A proline at the start of a helix, flanked by hydrophobic side chains and ringed by arginines, marks this site on a transcriptional repressor from a Dehalococcoidia bacterium.

The target sequence, possibly one domain of the protein: MHILIFAMNDRRTVFKTLRDLGIRLTPQRILILDILRKGNAHMGVEEVHAKARTRFPYIDIATVYRTLHLMKKIDVVTEVAIGERLHFELTHPDRKHHHMVCTCCGKAFNLAPEYLERFGEQIHRDFSFEPDVRNFTIKGKCSLCADKFEKSDSIL

The starting design, a 93-residue minibinder: SEELKKRIEKRLKKVVDFVDSKLKDEKAKKELEENLEEMIKGGMTAIGIATVLAQIAEELAFELEDDPEFQKELEDKVKKLEKDLEEMEKEEQ

Backbone model:
């Protein structure tokens, strides 16, 4: 396996992967990948479609859907379940982020792998078990939602 | 209009020909030519075309990492193309 660390850019690795698999880089596919790369958060099909239409007015949602599922099938895109909806992000070749999902508002946040490294080491040490920590989802309340509930409970 | 599409295609072809001159892979050249046709026939906006070409340019600059003059020249060509396409779209309106 190549530990080829393009310290530069996930976009580059994705295009090379697609070409190596013989998958044509159509303008629609390039545009959708660019939308995912520039996004700071997981995006649903409708959001990706809305952003794509600003550049390609006649792109239909079926094309977006097929593209996202093609990219998921070849591990270029990761599908994340957030609430009842599926969201998509680019798969990072060297390390995936974990996710924190607010159960109140549904917003998702990226969590760097380092925050769970000690947890994984502890599980390995205490149980002789090597956890597969590639994509954890932690459910909770974001700071905004937590503040709302605290103020609601503190009726004066 | 058909006239506008031909003007757009002519300007895009100049950039595509420049990129093709640096590509070694015949499959990549064919893909680029097909992408040109799809962008025009599909009715991409000028910004959309520029976005797609900028992504292709960044990929090529990385693959040709020992050619900084190519990267600069390609960036300039894409920037000029974006301006030209925006002007052509305004004239059509």
């Amino acid at each position: 396996m190549h530990i080829l660390i393009f310290a530069m850019n996930d976009r580059r690795t994705v295009f090379k992967t697609l070409r190596d698999l013989g998958i044509r880089l159509t303008p629609q596919r390039i545009l959708i990948l660019d939308i995912l790369r520039k996004g700071n958060a997981h995006m649903g099909v409708e959001e990706v479609h809305a952003k794509a239409r600003t550049r390609f007015p006649y792109i239909d949602i079926a094309t977006v859907y097929r593209t996202l599922h093609l990219m998921k099938k070849i591990d270029v895109v990761t599908e994340v379940a957030i609430g009842e909806r599926l969201h998509f992000e680019l798969t990072h070749p060297d390390r995936k982020h974990h996710h924190m999902v607010c159960t109140c508002c549904g917003k998702a946040f990226n969590l760097a792998p380092e925050y769970l490294e000690r947890f994984g080491e502890q599980i390995h040490r205490d149980f002789s078990f090597e956890p597969d920590v590639r994509n954890f989802t932690i459910k909770g309340k974001c700071s905004l939602c937590a503040d709302k509930f605290e103020k609601s409970d503190s009726i004066l | 209009s058909e006239e506008l599409k031909k003007r757009i295609e002519k300007r895009l072809k100049k950039v595509v020909d420049f990129v093709d001159s640096k590509l070694k892979d015949e499959k990549a050249k064919k893909e680029l030519e097909e992408n040109l046709e799809e962008m025009i026939k599909g009715g991409m906006t000028a910004i959309g075309i520029a976005t797609v070409l900028a992504q292709i340019a960044e990929e090529l600059a990385f693959e040709l990492e020992d050619d900084p003059e190519f990267q600069k020249e390609l960036e300039d060509k894409v920037k000029k193309l974006e301006k030209d396409l925006e002007e052509m779209e305004k004239e059509e309106q």

All structures and effects here are computational predictions, judged at the interface rather than measured.

The binder's second helix lays N35, E38 and M39 against that proline, target P27. The following loop meets target R55, F56 and P57, and the third helix covers target F15 and I30. Each trial changes the parent sequence, meaning the best binder so far.

After K27H/G48W, the binder is predicted to bind far more loosely. Its K27, in the second helix, has no stable partner, while G48, in the third, only grazes target R55. The variant finds no reliable binding position. Tryptophan may not fit where glycine allows a close approach, though the changes aren't tested separately.

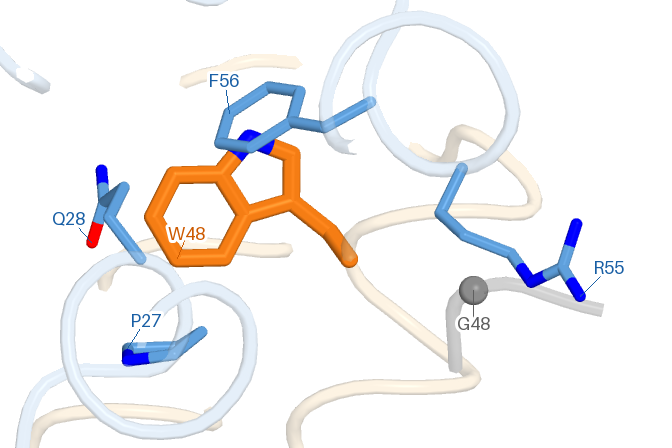
G48W overlaid on the parent's pose, with the old residue gray, the new one orange, and target P27, Q28, R55 and F56 blue. Throughout, dashed lines are the polar contacts of just the one model drawn; the discussion ignores those that don't recur across predictions.

M44I/T45W/E59W is computed to be very unfavorable for binding. In the parent's loop, M44 rests on target P27 and F56, and T45 hydrogen-bonds to the backbone of target R55. Third-helix E59 touches target F15. No convincing complex forms, perhaps because the reshaped loop or the bulky rings crowd the interface.

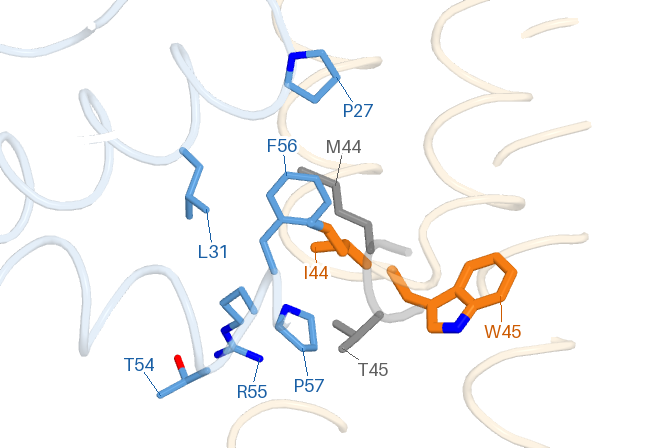
M44I and T45W near target P27, R55, F56 and P57.

Relative to the parent sequence, E34M/Q55I/E59D is predicted to favor complex formation. Second-helix M34 trades a salt bridge with target R24 for packing against it. In the third helix, I55 loses glutamine's hydrogen bond to target D34 but keeps touching F15, I30 and D34 and adds R11. Binder D59 stays on target F15 and forms a salt bridge with R19. Isoleucine plausibly suits the hydrophobic patch and aspartate its charged rim, but the credit can't be divided. All three changes carry forward.

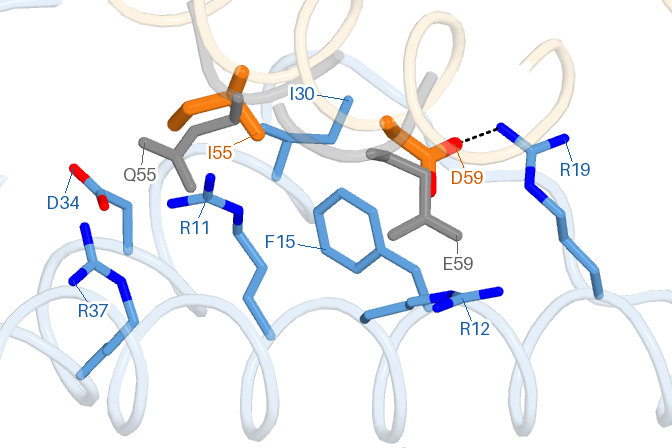
Q55I and E59D among target R11, F15, R19, I30 and D34.

With M39V/F62V, the binder is expected to bind much more weakly. The valines retain the old partners, target P27 and R12 respectively, but binder E31 stops packing against target R24, and binder N35 against P27. Smaller, branched side chains may alter how the two helices sit.

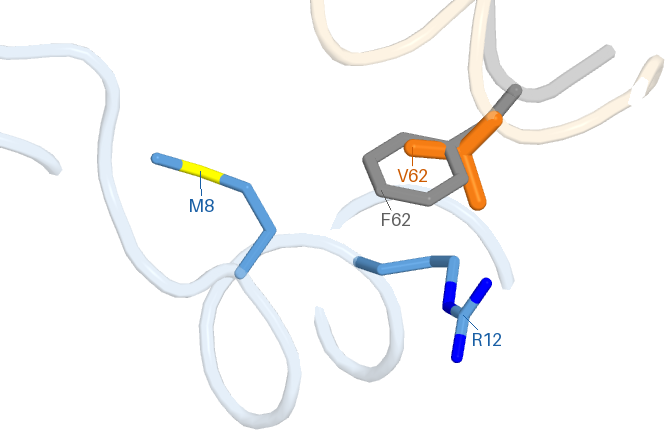
F62V beside target M8 and R12.

N35G/G42L/M44V is strongly unfavorable for predicted binding. Binder N35 hydrogen-bonds to target R24 and the L25 backbone, which glycine has no side chain to do. Binder G42, ending the second helix, skims target F56 and Y58, and nearby M44 is shortened. Any of these could explain why the variant can't be placed reliably.

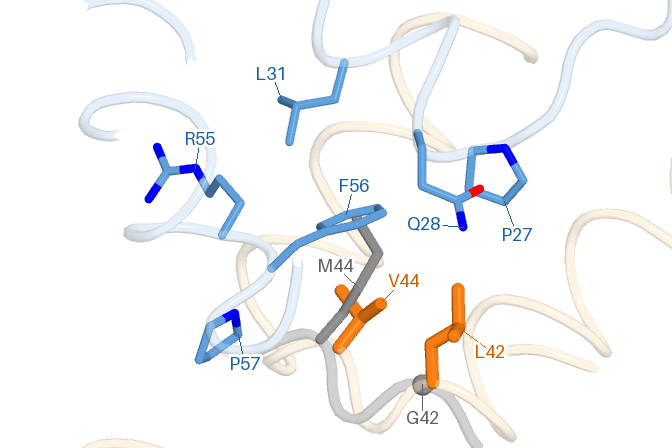
M44V and G42L near target P27, R55, F56 and P57.

Compared with the parent sequence, E31Y/M44R heavily disfavors the modelled complex. Second-helix E31 normally lies against target R24 and hydrogen-bonds to the L25 backbone. Tyrosine may disrupt that, while R44 puts a positive charge where methionine covered nonpolar surface. There is no trustworthy pose to check either idea against.

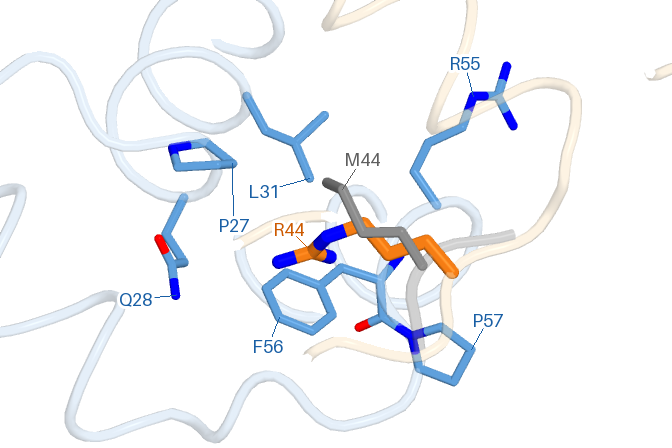
M44R overlaid on the parent's pose, near target P27, L31 and F56.

After E31S/G43P/F62V, predicted binding is far looser, and the binder's placement is uncertain. Serine may fall short of the target L25 backbone, proline restricts a loop that brushes target P57 and Y58, and valine removes the ring lying on target R12.

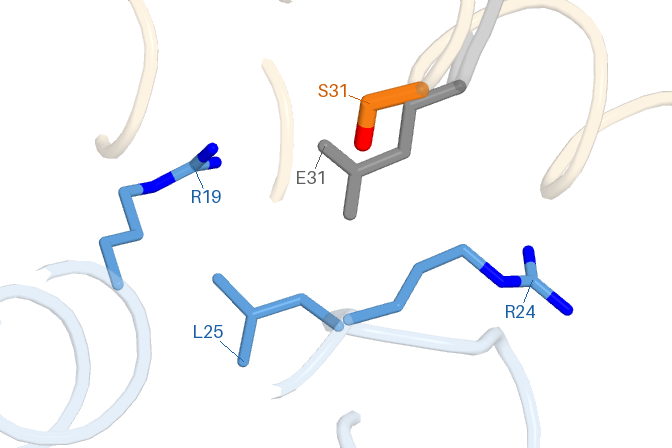
E31S overlaid on the parent's pose, with target R19, R24 and L25.

E38V/I56T/E58Q is predicted to be unfavorable for binding. Binder V38 still touches target P27 but loses the R24 salt bridge, and T56 hardly reaches target I30. Third-helix Q58 swaps a salt bridge with target R11 for a hydrogen bond, plus contact with L4. Binder E31 also loses its hydrogen bond to target L25. A new bridge from binder E65 to target R12 apparently can't compensate.

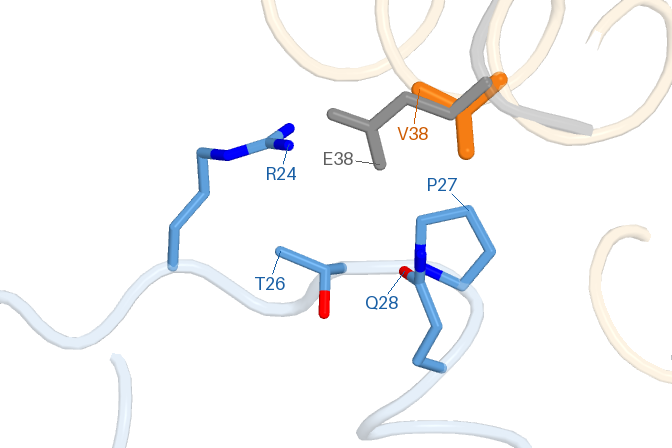
E38V beside target R24, T26, P27 and Q28.

Against the parent sequence, E31K/G43T/E58Q is computed to disfavor complex formation sharply. It removes acids facing target R24 and R11 and replaces the flexible loop glycine. No dependable pose emerges, so repulsion between the new lysine and target arginines is only a reasonable guess.

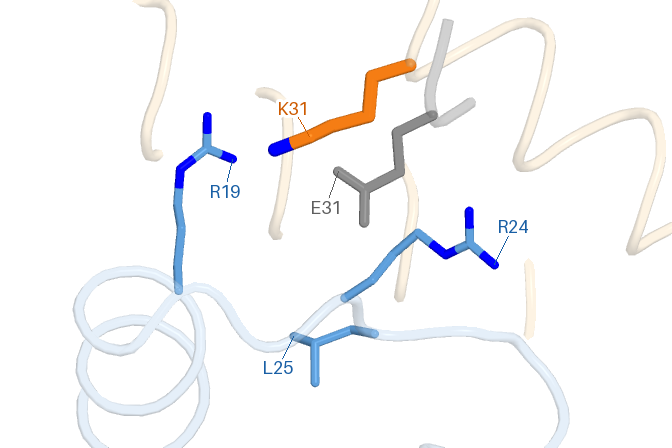
E31K near target R19, R24 and L25.

After M39Q/F62G, the binder is expected to hold on far less tightly. A polar amide replaces the methionine on target P27, and the ring on target R12 disappears, leaving no clear binding position. Glycine may also weaken the third helix.

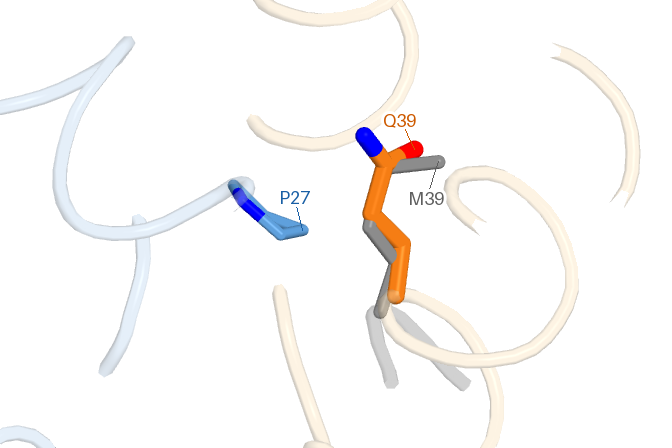
M39Q beside target P27.

K14E/I47E is favorable for predicted binding. Early in the third helix, I47 merely leans on target R55, whereas E47 forms a salt bridge with it. That is the likelier explanation, since first-helix position 14 has no lasting contact before or after. Still, both changes make the binder more negative, which may suit this arginine-rich site. Both join the parent sequence.

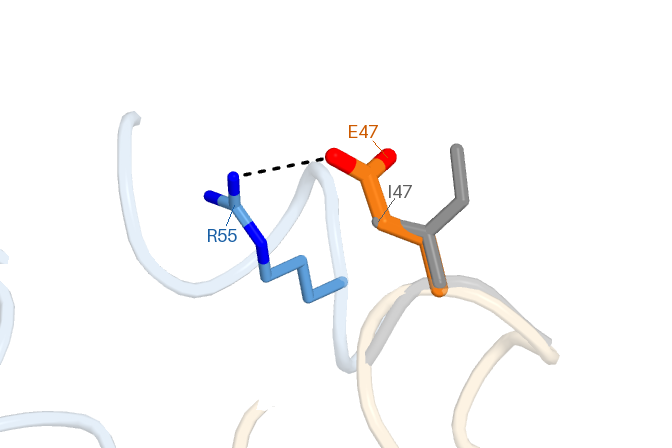
I47E beside target R55.

Relative to this updated parent sequence, E58L/E63D is predicted to disfavor the complex. Binder L58 gives up the salt bridge to target R11 and only brushes it and L4, while D63 loses a faint contact with target R19. The missing bridge probably matters more, even though binder E65 again pairs with target R12.

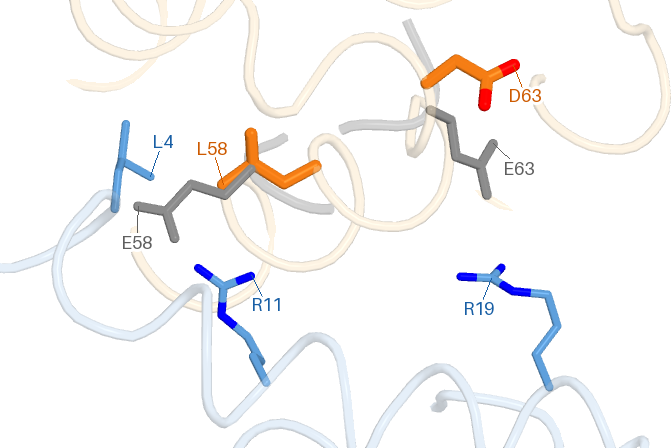
E58L and E63D with target L4, R11 and R19.

With T51W/D59W, modelled binding is much looser. Third-helix T51 scarcely meets target D34 and R55, whereas W51 presses against I3 and R55. Binder W59 keeps target F15 but loses the R19 bridge. The binder shifts, and its E89 replaces E47 as the salt-bridge partner of target R55, suggesting that the original arrangement can't accommodate the added bulk.

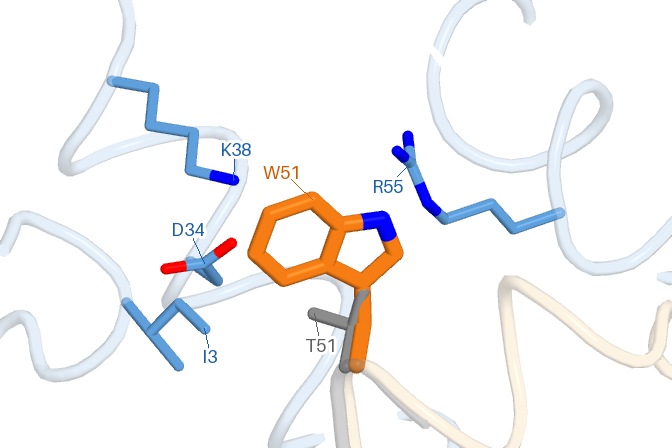
T51W among target I3, D34, K38 and R55.

M39A/G43K/I55F is computed to be unfavorable for binding. Binder A39 still touches target P27, K43 settles against target Y58, and F55 adds target L33 to isoleucine's partners. Binder T51 gains contact with target D34 and a hydrogen bond to R55, but binder E47 now touches that arginine without a salt bridge. Added contacts needn't mean a better fit.

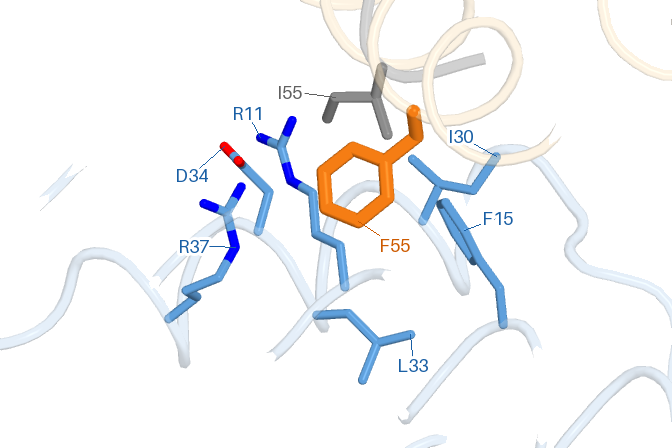
I55F among target R11, F15, I30, L33 and D34.

Compared with the parent sequence, M39A/G43K leaves predicted complex formation about the same. The contacts with target P27 and Y58 recur, binder E31 gains a bridge to target R19, and binder N35 loses its hydrogen bond to target R24. This points to I55F as the previous trial's liability, perhaps through loss of the E47 bridge, which survives here. The parent sequence stays.

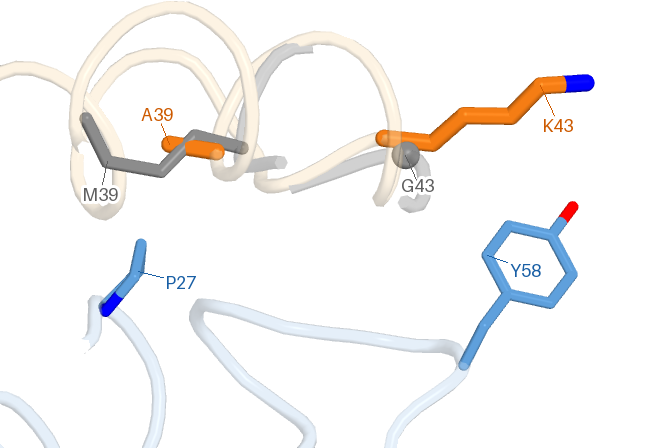
G43K and M39A with target P27 and Y58.

After E58D/D59R/F62Y, the binder is predicted to bind far more weakly. Its D58 preserves the bridge to target R11, and Y62 keeps target R12 while adding M8. Binder R59 still touches target F15, but puts a positive charge beside R19. Turning attraction into repulsion is the likeliest cause, though it isn't isolated.

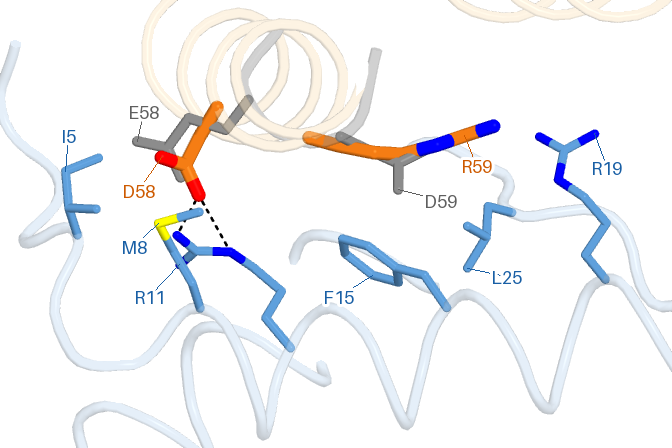
D59R and E58D near target M8, R11, F15 and R19.

The best design overall combines K14E/E34M/I47E/Q55I/E59D. Its interface is confidently modelled, and it is predicted to bind far better than the starting design.

Its sequence: SEELKKRIEKRLKEVVDFVDSKLKDEKAKKELEMNLEEMIKGGMTAEGIATVLAIIAEDLAFELEDDPEFQKELEDKVKKLEKDLEEMEKEEQ

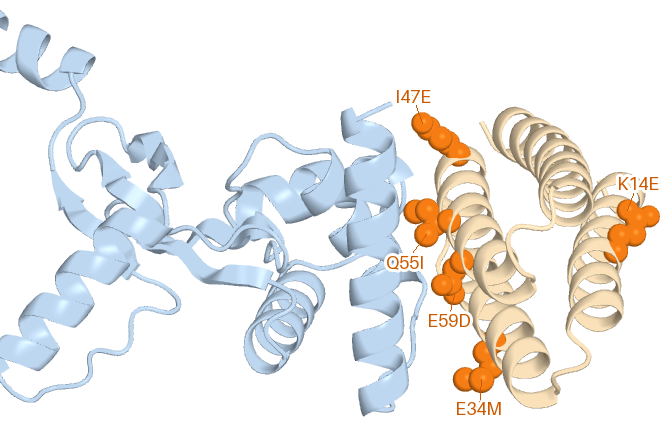
The final complex, with the target pale blue, the binder pale orange, and side chains that differ from the start as orange spheres.

The predictions favor a compact hydrophobic center with acids around it. Binder V52, I55 and I56 cover the patch formed by target P27, I30 and F15, with isoleucine preferred over phenylalanine at binder position 55. Around them, binder E38, E47, E58 and D59 pair with target R24, R55, R11 and R19, respectively.

They also favor keeping binder E31, N35 and T45 for hydrogen bonds to the target backbone, M44 against target F56, and F62 against target R12, although that evidence comes from combined changes. Binder positions 39 and 43 tolerate alanine and lysine together. Avoid tryptophans along the close-fitting loop and third helix, loss of those four paired acids, and positive charges facing the target's arginines.